Student: The target is a putative pterin-4-alpha-carbinolamine dehydratase from Actinomadura.

Target sequence: MSLRTPLDAGQVAERLAATGWAGDTREIHRTFAVEYDDAMRIVAEVAVAAIELEHRPDIDIRWDRLRFSMTTHTAGDVVTELDFATAERINAIAAKHGAEPV

Starting minibinder: GLSEEERERLRNAFHVRVVLPPASEGEPERVVLIIKPPSDMSPEAFAAELYEKLVAAKAELLRRRRILAEEAAARQ

Predicted structure:
């Protein structure tokens, strides 16, 4: 089964709860409280993970907030297992740098 | 609209938006980075390049704020 197979609403709800991310079957997102200098380090590490997974989040850095959001465009703009795999990597990277979810 | 090559390029690029609070009333200052990892660059080398671009983005936004503040003061 491909990591790009769409998840249904029940699967998404379970994975949102498990990862602390928010969203629905169309998009997932999370925001971290973190200063810009640490956000730069997190984004650089997320870039490595995104290249390895062949999947990229949208990234917003607002001085003291870092927001990630994701959907799988090649699956028709819906959330897939790949989105949650990326979310789990982002959670680990953020935690390593002390960025707290908000 | 966009050609298929242009759509593919955008799908394969990192989109990073950087926003600073304004120095005065008004819209926040923004820089948008749209960069694609070169096929001949390691992920680590690309991450270092991205980090440097984010450093430059911060510096550029702070510079824009300073110029706008100087222009506002000069008009008074």
């Amino acid at each position: 089964m491909s990591l790009r197979t769409p998840l249904d609403a029940g699967q998404v709800a379970e994975r949102l709860a498990a990862t602390g991310w928010a969203g629905d079957t169309r998009e997932i997102h999370r925001t971290f409280a973190v200063e810009y200098d640490d956000a730069m380090r997190i984004v650089a590490e997320v870039a490595v993970a995104a290249i390895e997974l062949e999947h990229r989040p949208d990234i917003d850095i607002r001085w003291d907030r870092l927001r990630f959001s994701m959907t799988t465009h090649t699956a028709g703009d819906v959330v897939t297992e790949l989105d949650f795999a990326t979310a789990e990597r982002i959670n680990a990277i953020a935690a390593k740098h002390g960025a707290e979810p908000v | 609209g966009l050609s298929e090559e242009e759509r593919e390029r955008l799908r394969n690029a990192f989109h990073v938006r950087v926003v600073l609070p304004p120095a005065s009333e008004g819209e926040p200052e923004r820089v948008v980075l749209i960069i694609k990892p070169p096929s001949d660059m390691s992920p680590e080398a690309f991450a270092a390049e991205l980090y440097e671009k984010l450093v430059a983005a911060k510096a550029e936004l702070l510079r824009r704020r300073r110029i706008l503040a100087e222009e506002a003061a000069a008009r008074q």

Tutor: Every structure here is predicted, and every binding outcome is inferred from those structures rather than measured.

Student: Is the binder substitution Phe14Glu beneficial, detrimental or neutral?

Tutor: Detrimental, by prediction. In the binder's first strand, Phe14 rests against target Ala47, Ala50, Ile51 and Arg56. Glutamate finds no lasting contact, probably because its charge suits this largely nonpolar patch poorly. The binder shifts, and its Arg17 loses a salt bridge to target Asp60. The starting design remains our reference.

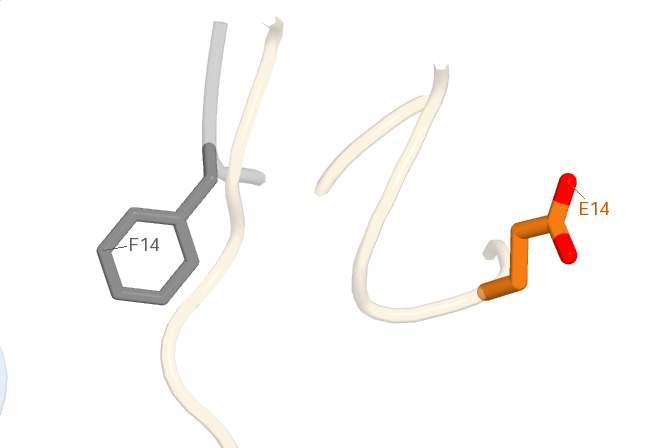
Phe14Glu, with the old side chain gray and the new one orange; target residues, blue in close-ups, are too distant to appear here. Throughout, dashed lines are the polar contacts of just the one model drawn; the description keeps to bonds found in a majority of the models.

Student: Does the binder attach better after Leu50Ala?

Tutor: No, it is predicted to attach far less well. Leu50, in the binder's second helix, touches target Val43, and with alanine no reliable binding arrangement emerges. Shortening the side chain probably leaves a hydrophobic gap.

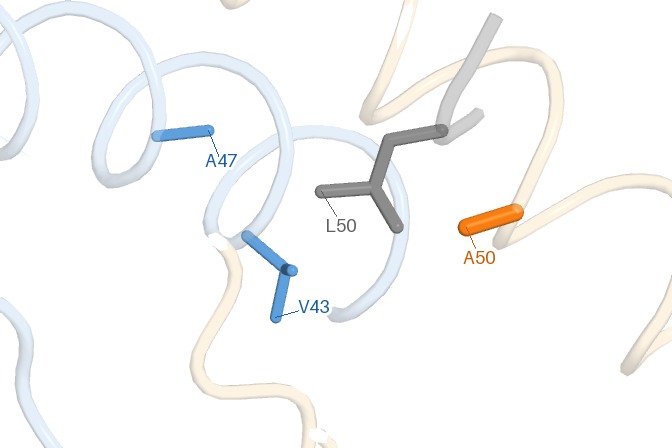
Leu50Ala beside target Val43 and Ala47.

Student: Is Val16Lys deleterious to binding?

Tutor: Yes, severely so in the prediction. Val16, on the first strand, nestles against target Ile59 and Ile61, whereas the lysine candidate cannot be placed with confidence. Burying a charge against two isoleucines is probably costly.

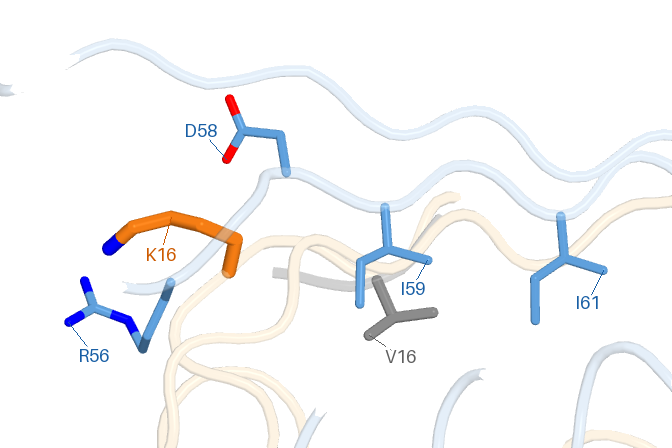
Val16Lys with target Arg56, Asp58, Ile59 and Ile61.

Student: Do Leu10Phe and Pro37Val together help or harm binding?

Tutor: Neither, as modelled, so the reference stands. Position 10, in the binder's first helix, has no stable target contact with either side chain. Loop residue 37 meets target Ile51 as proline or valine, so either small nonpolar residue seems adequate.

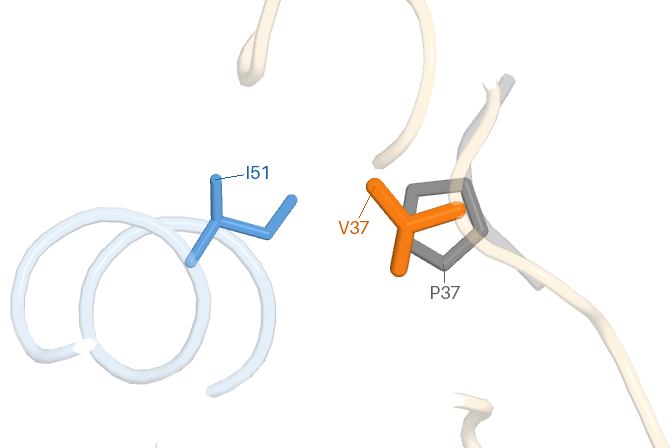
Pro37Val beside target Ile51.

Student: True or false: Val16Pro makes a weaker binder.

Tutor: True, predicted binding weakens. Proline loses valine's contacts with target Ile59 and Ile61, the binder shifts, and its Arg17 loses a backbone hydrogen bond to target Ile59. Proline restricts the backbone and lacks an amide hydrogen, so it plausibly distorts the pairing of binder and target strands.

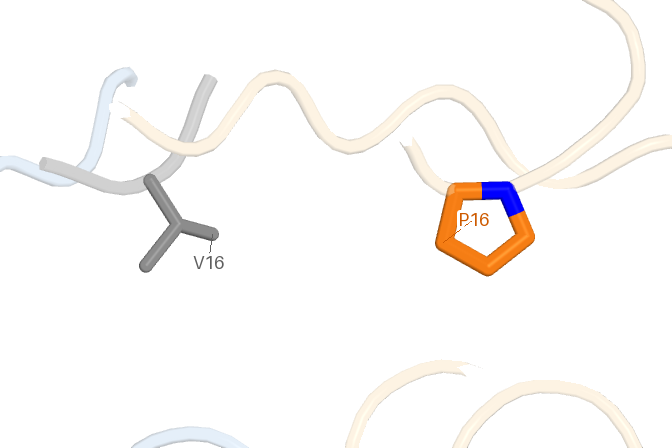
Val16Pro, with no target residue near enough to draw.

Student: How does the candidate with Val16Phe and Leu54Val rank against the reference?

Tutor: Far below it in predicted binding, with no dependable placement on the target. Besides changing Val16, it replaces second-helix Leu54, which contacts target Met40, Val43 and Ile61 and makes a backbone hydrogen bond to target Tyr36. Phenylalanine may crowd one site while valine underfills the other, but their effects cannot be separated.

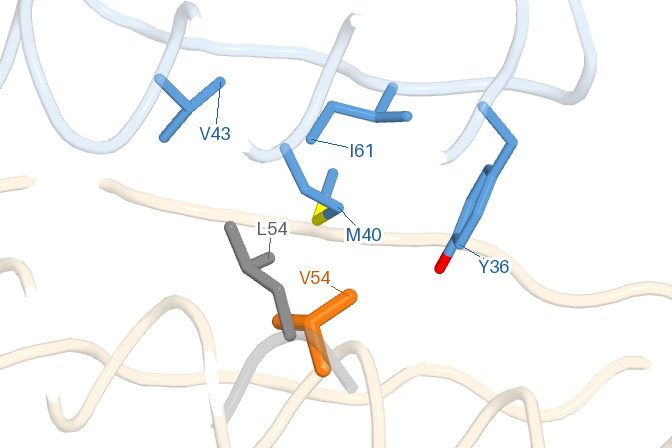
Leu54Val with target Tyr36, Met40, Val43 and Ile61.

Student: Choose a label for His15Ser with Tyr51Phe: beneficial, detrimental or neutral.

Tutor: Neutral, as computed, and the pair is not kept. Binder residue 15 hydrogen-bonds to target Ile59 through the strand backbone, which serine also supplies. On the second helix, Phe51 retains tyrosine's contacts with target Met40, Arg41 and Ala44, suggesting the hydroxyl is dispensable.

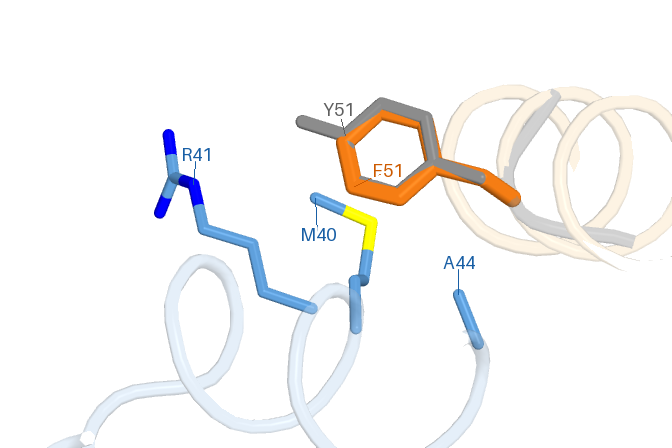
Tyr51Phe with target Met40, Arg41 and Ala44.

Student: Does the binder attach better after Val55Phe?

Tutor: No, predicted attachment is about as before. Either side chain at this second-helix position lies against target Met40, and the larger ring finds no additional partner.

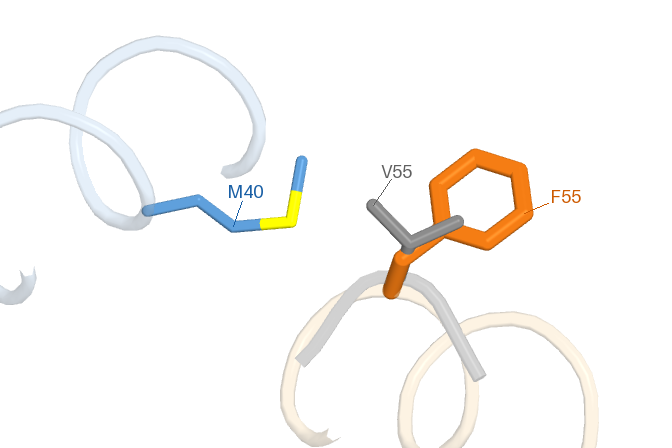
Val55Phe beside target Met40.

Student: Is Tyr51Phe with Val55Lys deleterious?

Tutor: No, it is predicted to be advantageous, and this candidate becomes the reference. Phe51 keeps target Met40 and Arg41 but loses Ala44, Lys55 only grazes target Met40, and binder Leu62 gains contact with target Trp63. The earlier neutral candidate containing Phe51 hints that lysine matters, but neither substitution is tested alone.

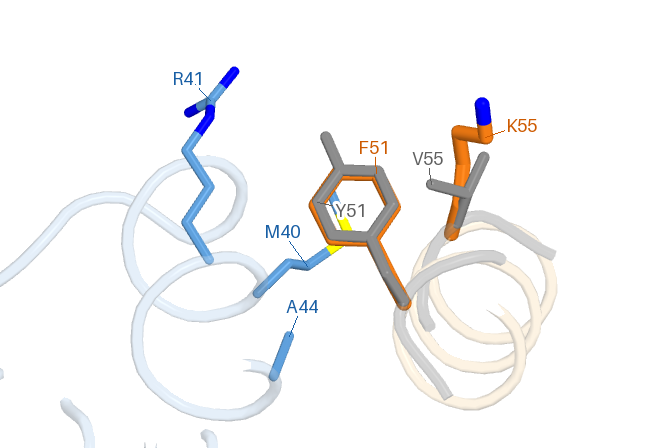
Tyr51Phe and Val55Lys with target Met40, Arg41 and Ala44.

Student: Tell me plainly whether Glu44Lys helps or harms.

Tutor: Neither, by prediction, so glutamate stays. Both side chains merely brush target Val48 from the second helix, perhaps too peripheral a position for charge to matter much.

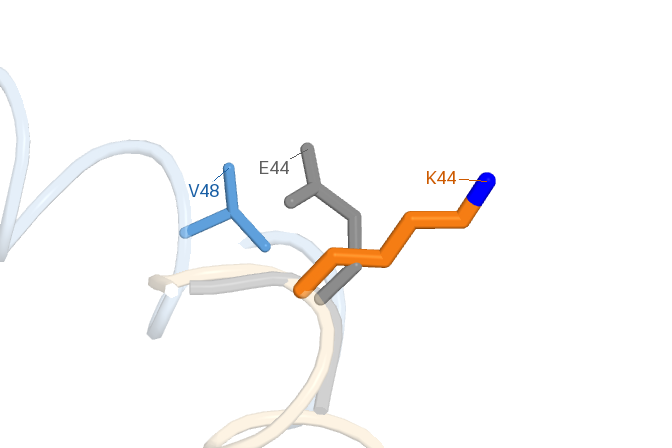
Glu44Lys beside target Val48.

Student: True or false: Leu2Tyr weakens binding.

Tutor: False; computed binding hardly shifts. Neither residue holds a target contact from this loop at the binder's beginning, and leucine stays.

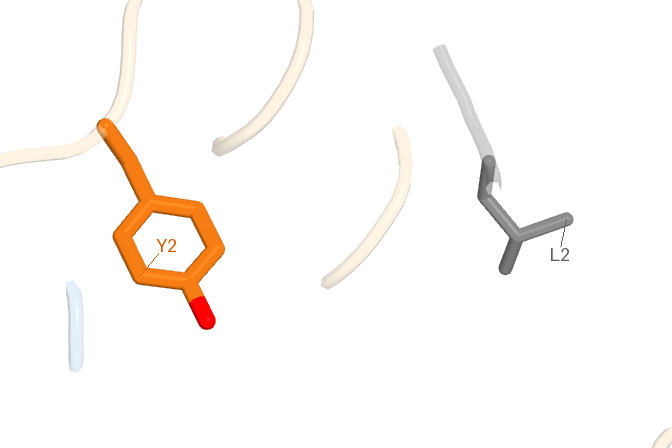
Leu2Tyr, with no target residue in drawing range.

Student: Where does Leu33Ile rank against the reference?

Tutor: Level with it in predicted binding, so it is not adopted. Neither side chain engages the target from the second strand. Binder Leu54 and Leu62 lose contact with target Ile61 and Trp63 respectively, at no apparent cost.

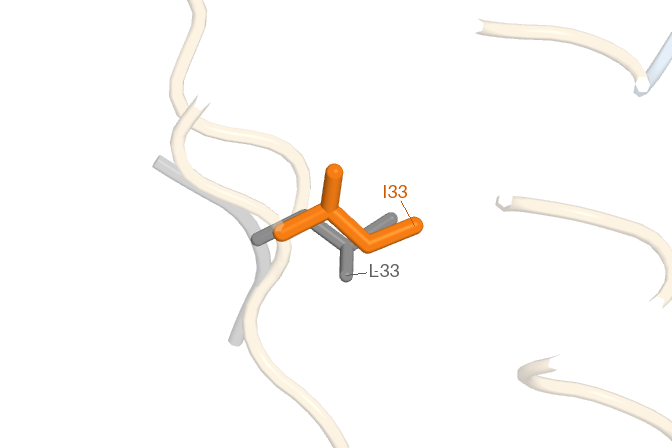
Leu33Ile, with no target residue close enough to show.

Student: Is Val16Arg beneficial, detrimental or neutral?

Tutor: Strongly detrimental in the prediction. Valine's fit against target Ile59 and Ile61 gives way to a complex too uncertain to interpret. Together with lysine, proline and the phenylalanine pair, this suggests a need for a compact, nonpolar residue that suits a strand.

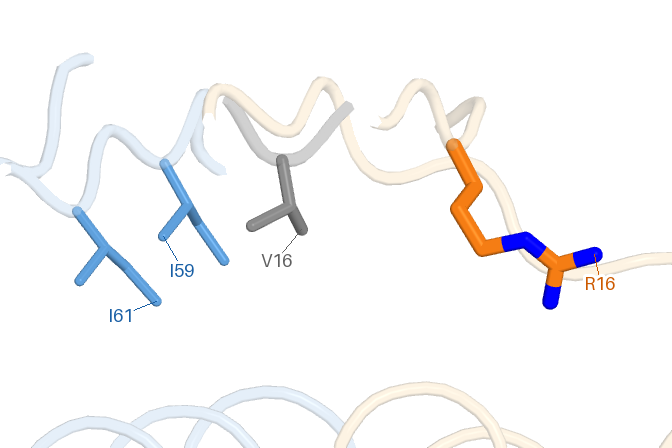
Val16Arg with target Ile59 and Ile61.

Student: Does the binder attach better with Pro28Glu and Ala47Gly?

Tutor: Yes, it is expected to, and both enter the reference. Loop residue Pro28 has no lasting target contact, while Glu28 forms a salt bridge with target Arg62. In the second helix, binder Ala47 rests on target Ala44, whereas glycine only skims that residue and target Val48. Binder Val16 also loses contact with target Ile61. The new charge pair is a plausible explanation, though neither substitution is isolated.

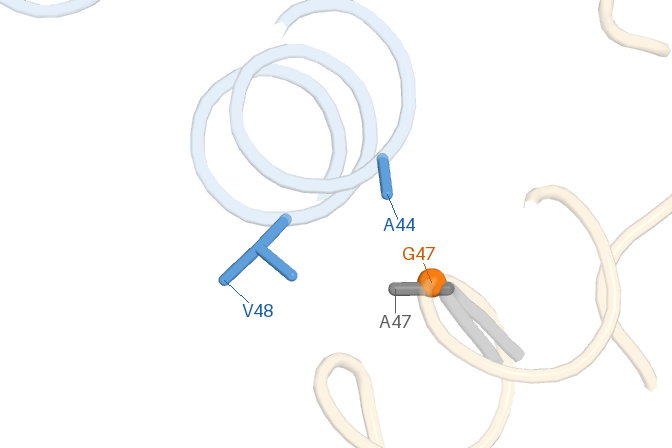
Binder Ala47Gly beside target Ala44 and Val48.

Student: On this reference, is Leu2Tyr deleterious?

Tutor: No, it is again predicted to be neutral and is left out. Binder position 2 still has no steady partner on the target with either residue.

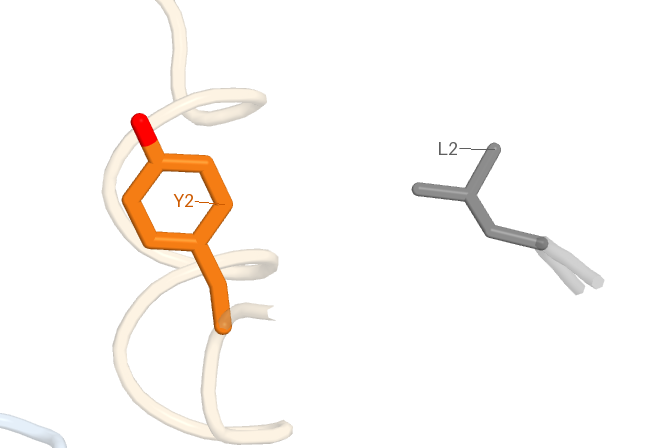
Leu2Tyr, with no target residue near enough to appear.

Student: Does Gly47Lys help or harm?

Tutor: It harms predicted binding, so glycine stays. Lysine makes fuller contact with target Ala44 and Val48, but binder Pro43 loses target Ile51 and binder Phe51 loses target Arg41. The long side chain may disturb the seating of the helix where glycine or alanine fits.

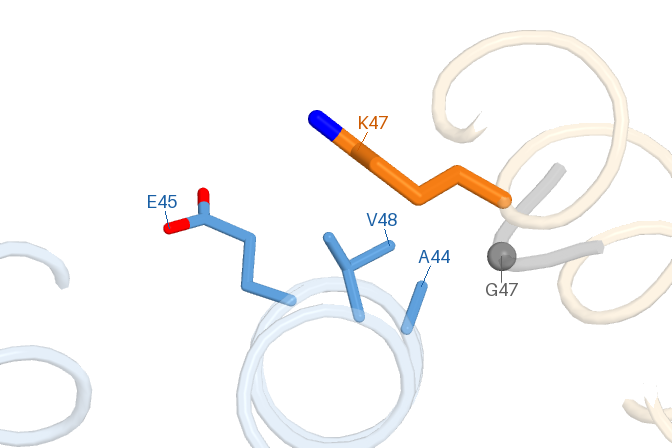
Gly47Lys with target Ala44, Glu45 and Val48.

Student: True or false: Glu29Pro makes a weaker binder.

Tutor: False, it is predicted to bind more strongly and becomes the reference. Neither loop residue contacts the target steadily, although binder Lys55 now settles against target Met40. Proline might stiffen the loop carrying Glu28, but the contacts do not establish a cause.

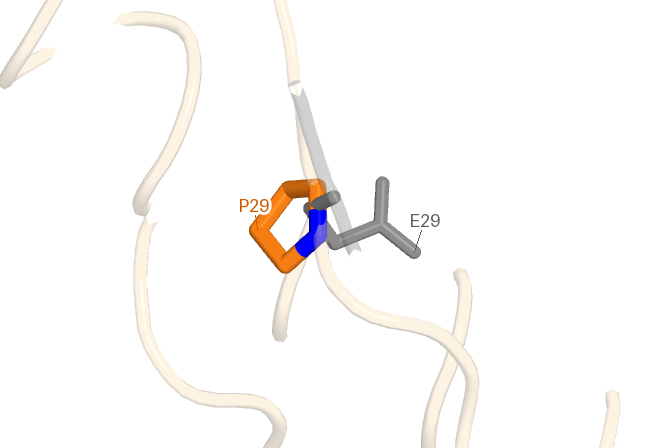
Glu29Pro, with no target residue within drawing distance.

Student: How does Arg9Phe rank against the reference?

Tutor: Above it in predicted binding, so it is kept. Arg9, in the first helix, makes a backbone hydrogen bond to target Arg56 and touches target His73; phenylalanine retains neither contact. Binder Arg11 gains a backbone hydrogen bond to target Arg56 as binder Asn12 loses one, and binder Lys55 slips off target Met40. These exchanges do not clearly explain the gain.

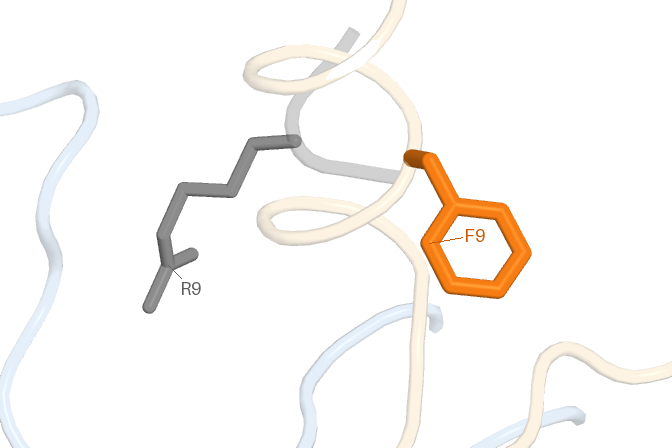
Arg9Phe, with no target residue close enough to draw.

Student: Which design is best overall?

Tutor: The one carrying Arg9Phe, Pro28Glu, Glu29Pro, Ala47Gly, Tyr51Phe and Val55Lys. Its predicted binding is far better than the starting design's, and its interface is confidently modelled.

Final sequence: GLSEEEREFLRNAFHVRVVLPPASEGEEPRVVLIIKPPSDMSPEAFGAELFEKLKAAKAELLRRRRILAEEAAARQ

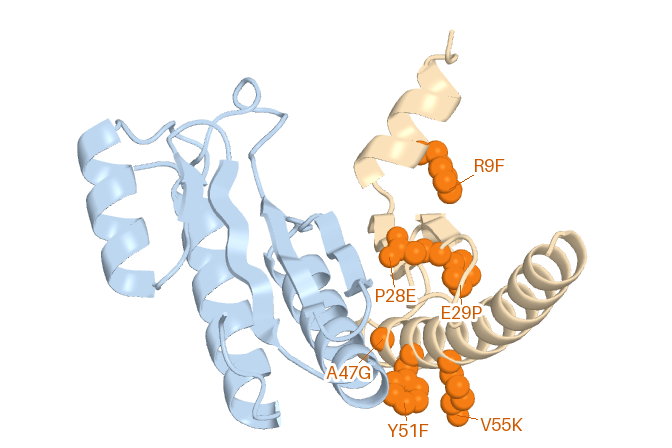
The final complex, with the target pale blue, the binder pale orange and side chains that differ from the start as orange spheres.

Student: What does this target want from a binder?

Tutor: The predictions favor a strand whose His15, Arg17 and Val19 pair through their backbones with target Ile59, Ile61 and Trp63. Along it, they favor a large hydrophobe at 14 for the patch around target Ile51, and compact, nonpolar valine at 16.

On the second helix, they favor leucines at 50 and 54 against target Val43, an aromatic ring at 51 against target Met40 and Arg41, and a small residue at 47. The best design also has lysine at 55, proline at 29 and phenylalanine at 9, with salt bridges from its Glu28 and Lys58 to target Arg62 and Asp37 respectively.

The predictions argue against glutamate at binder position 14, positive charge or proline at 16, trimming Leu50 to alanine, combining a larger residue at 16 with a smaller one at 54, and a long side chain such as lysine at 47.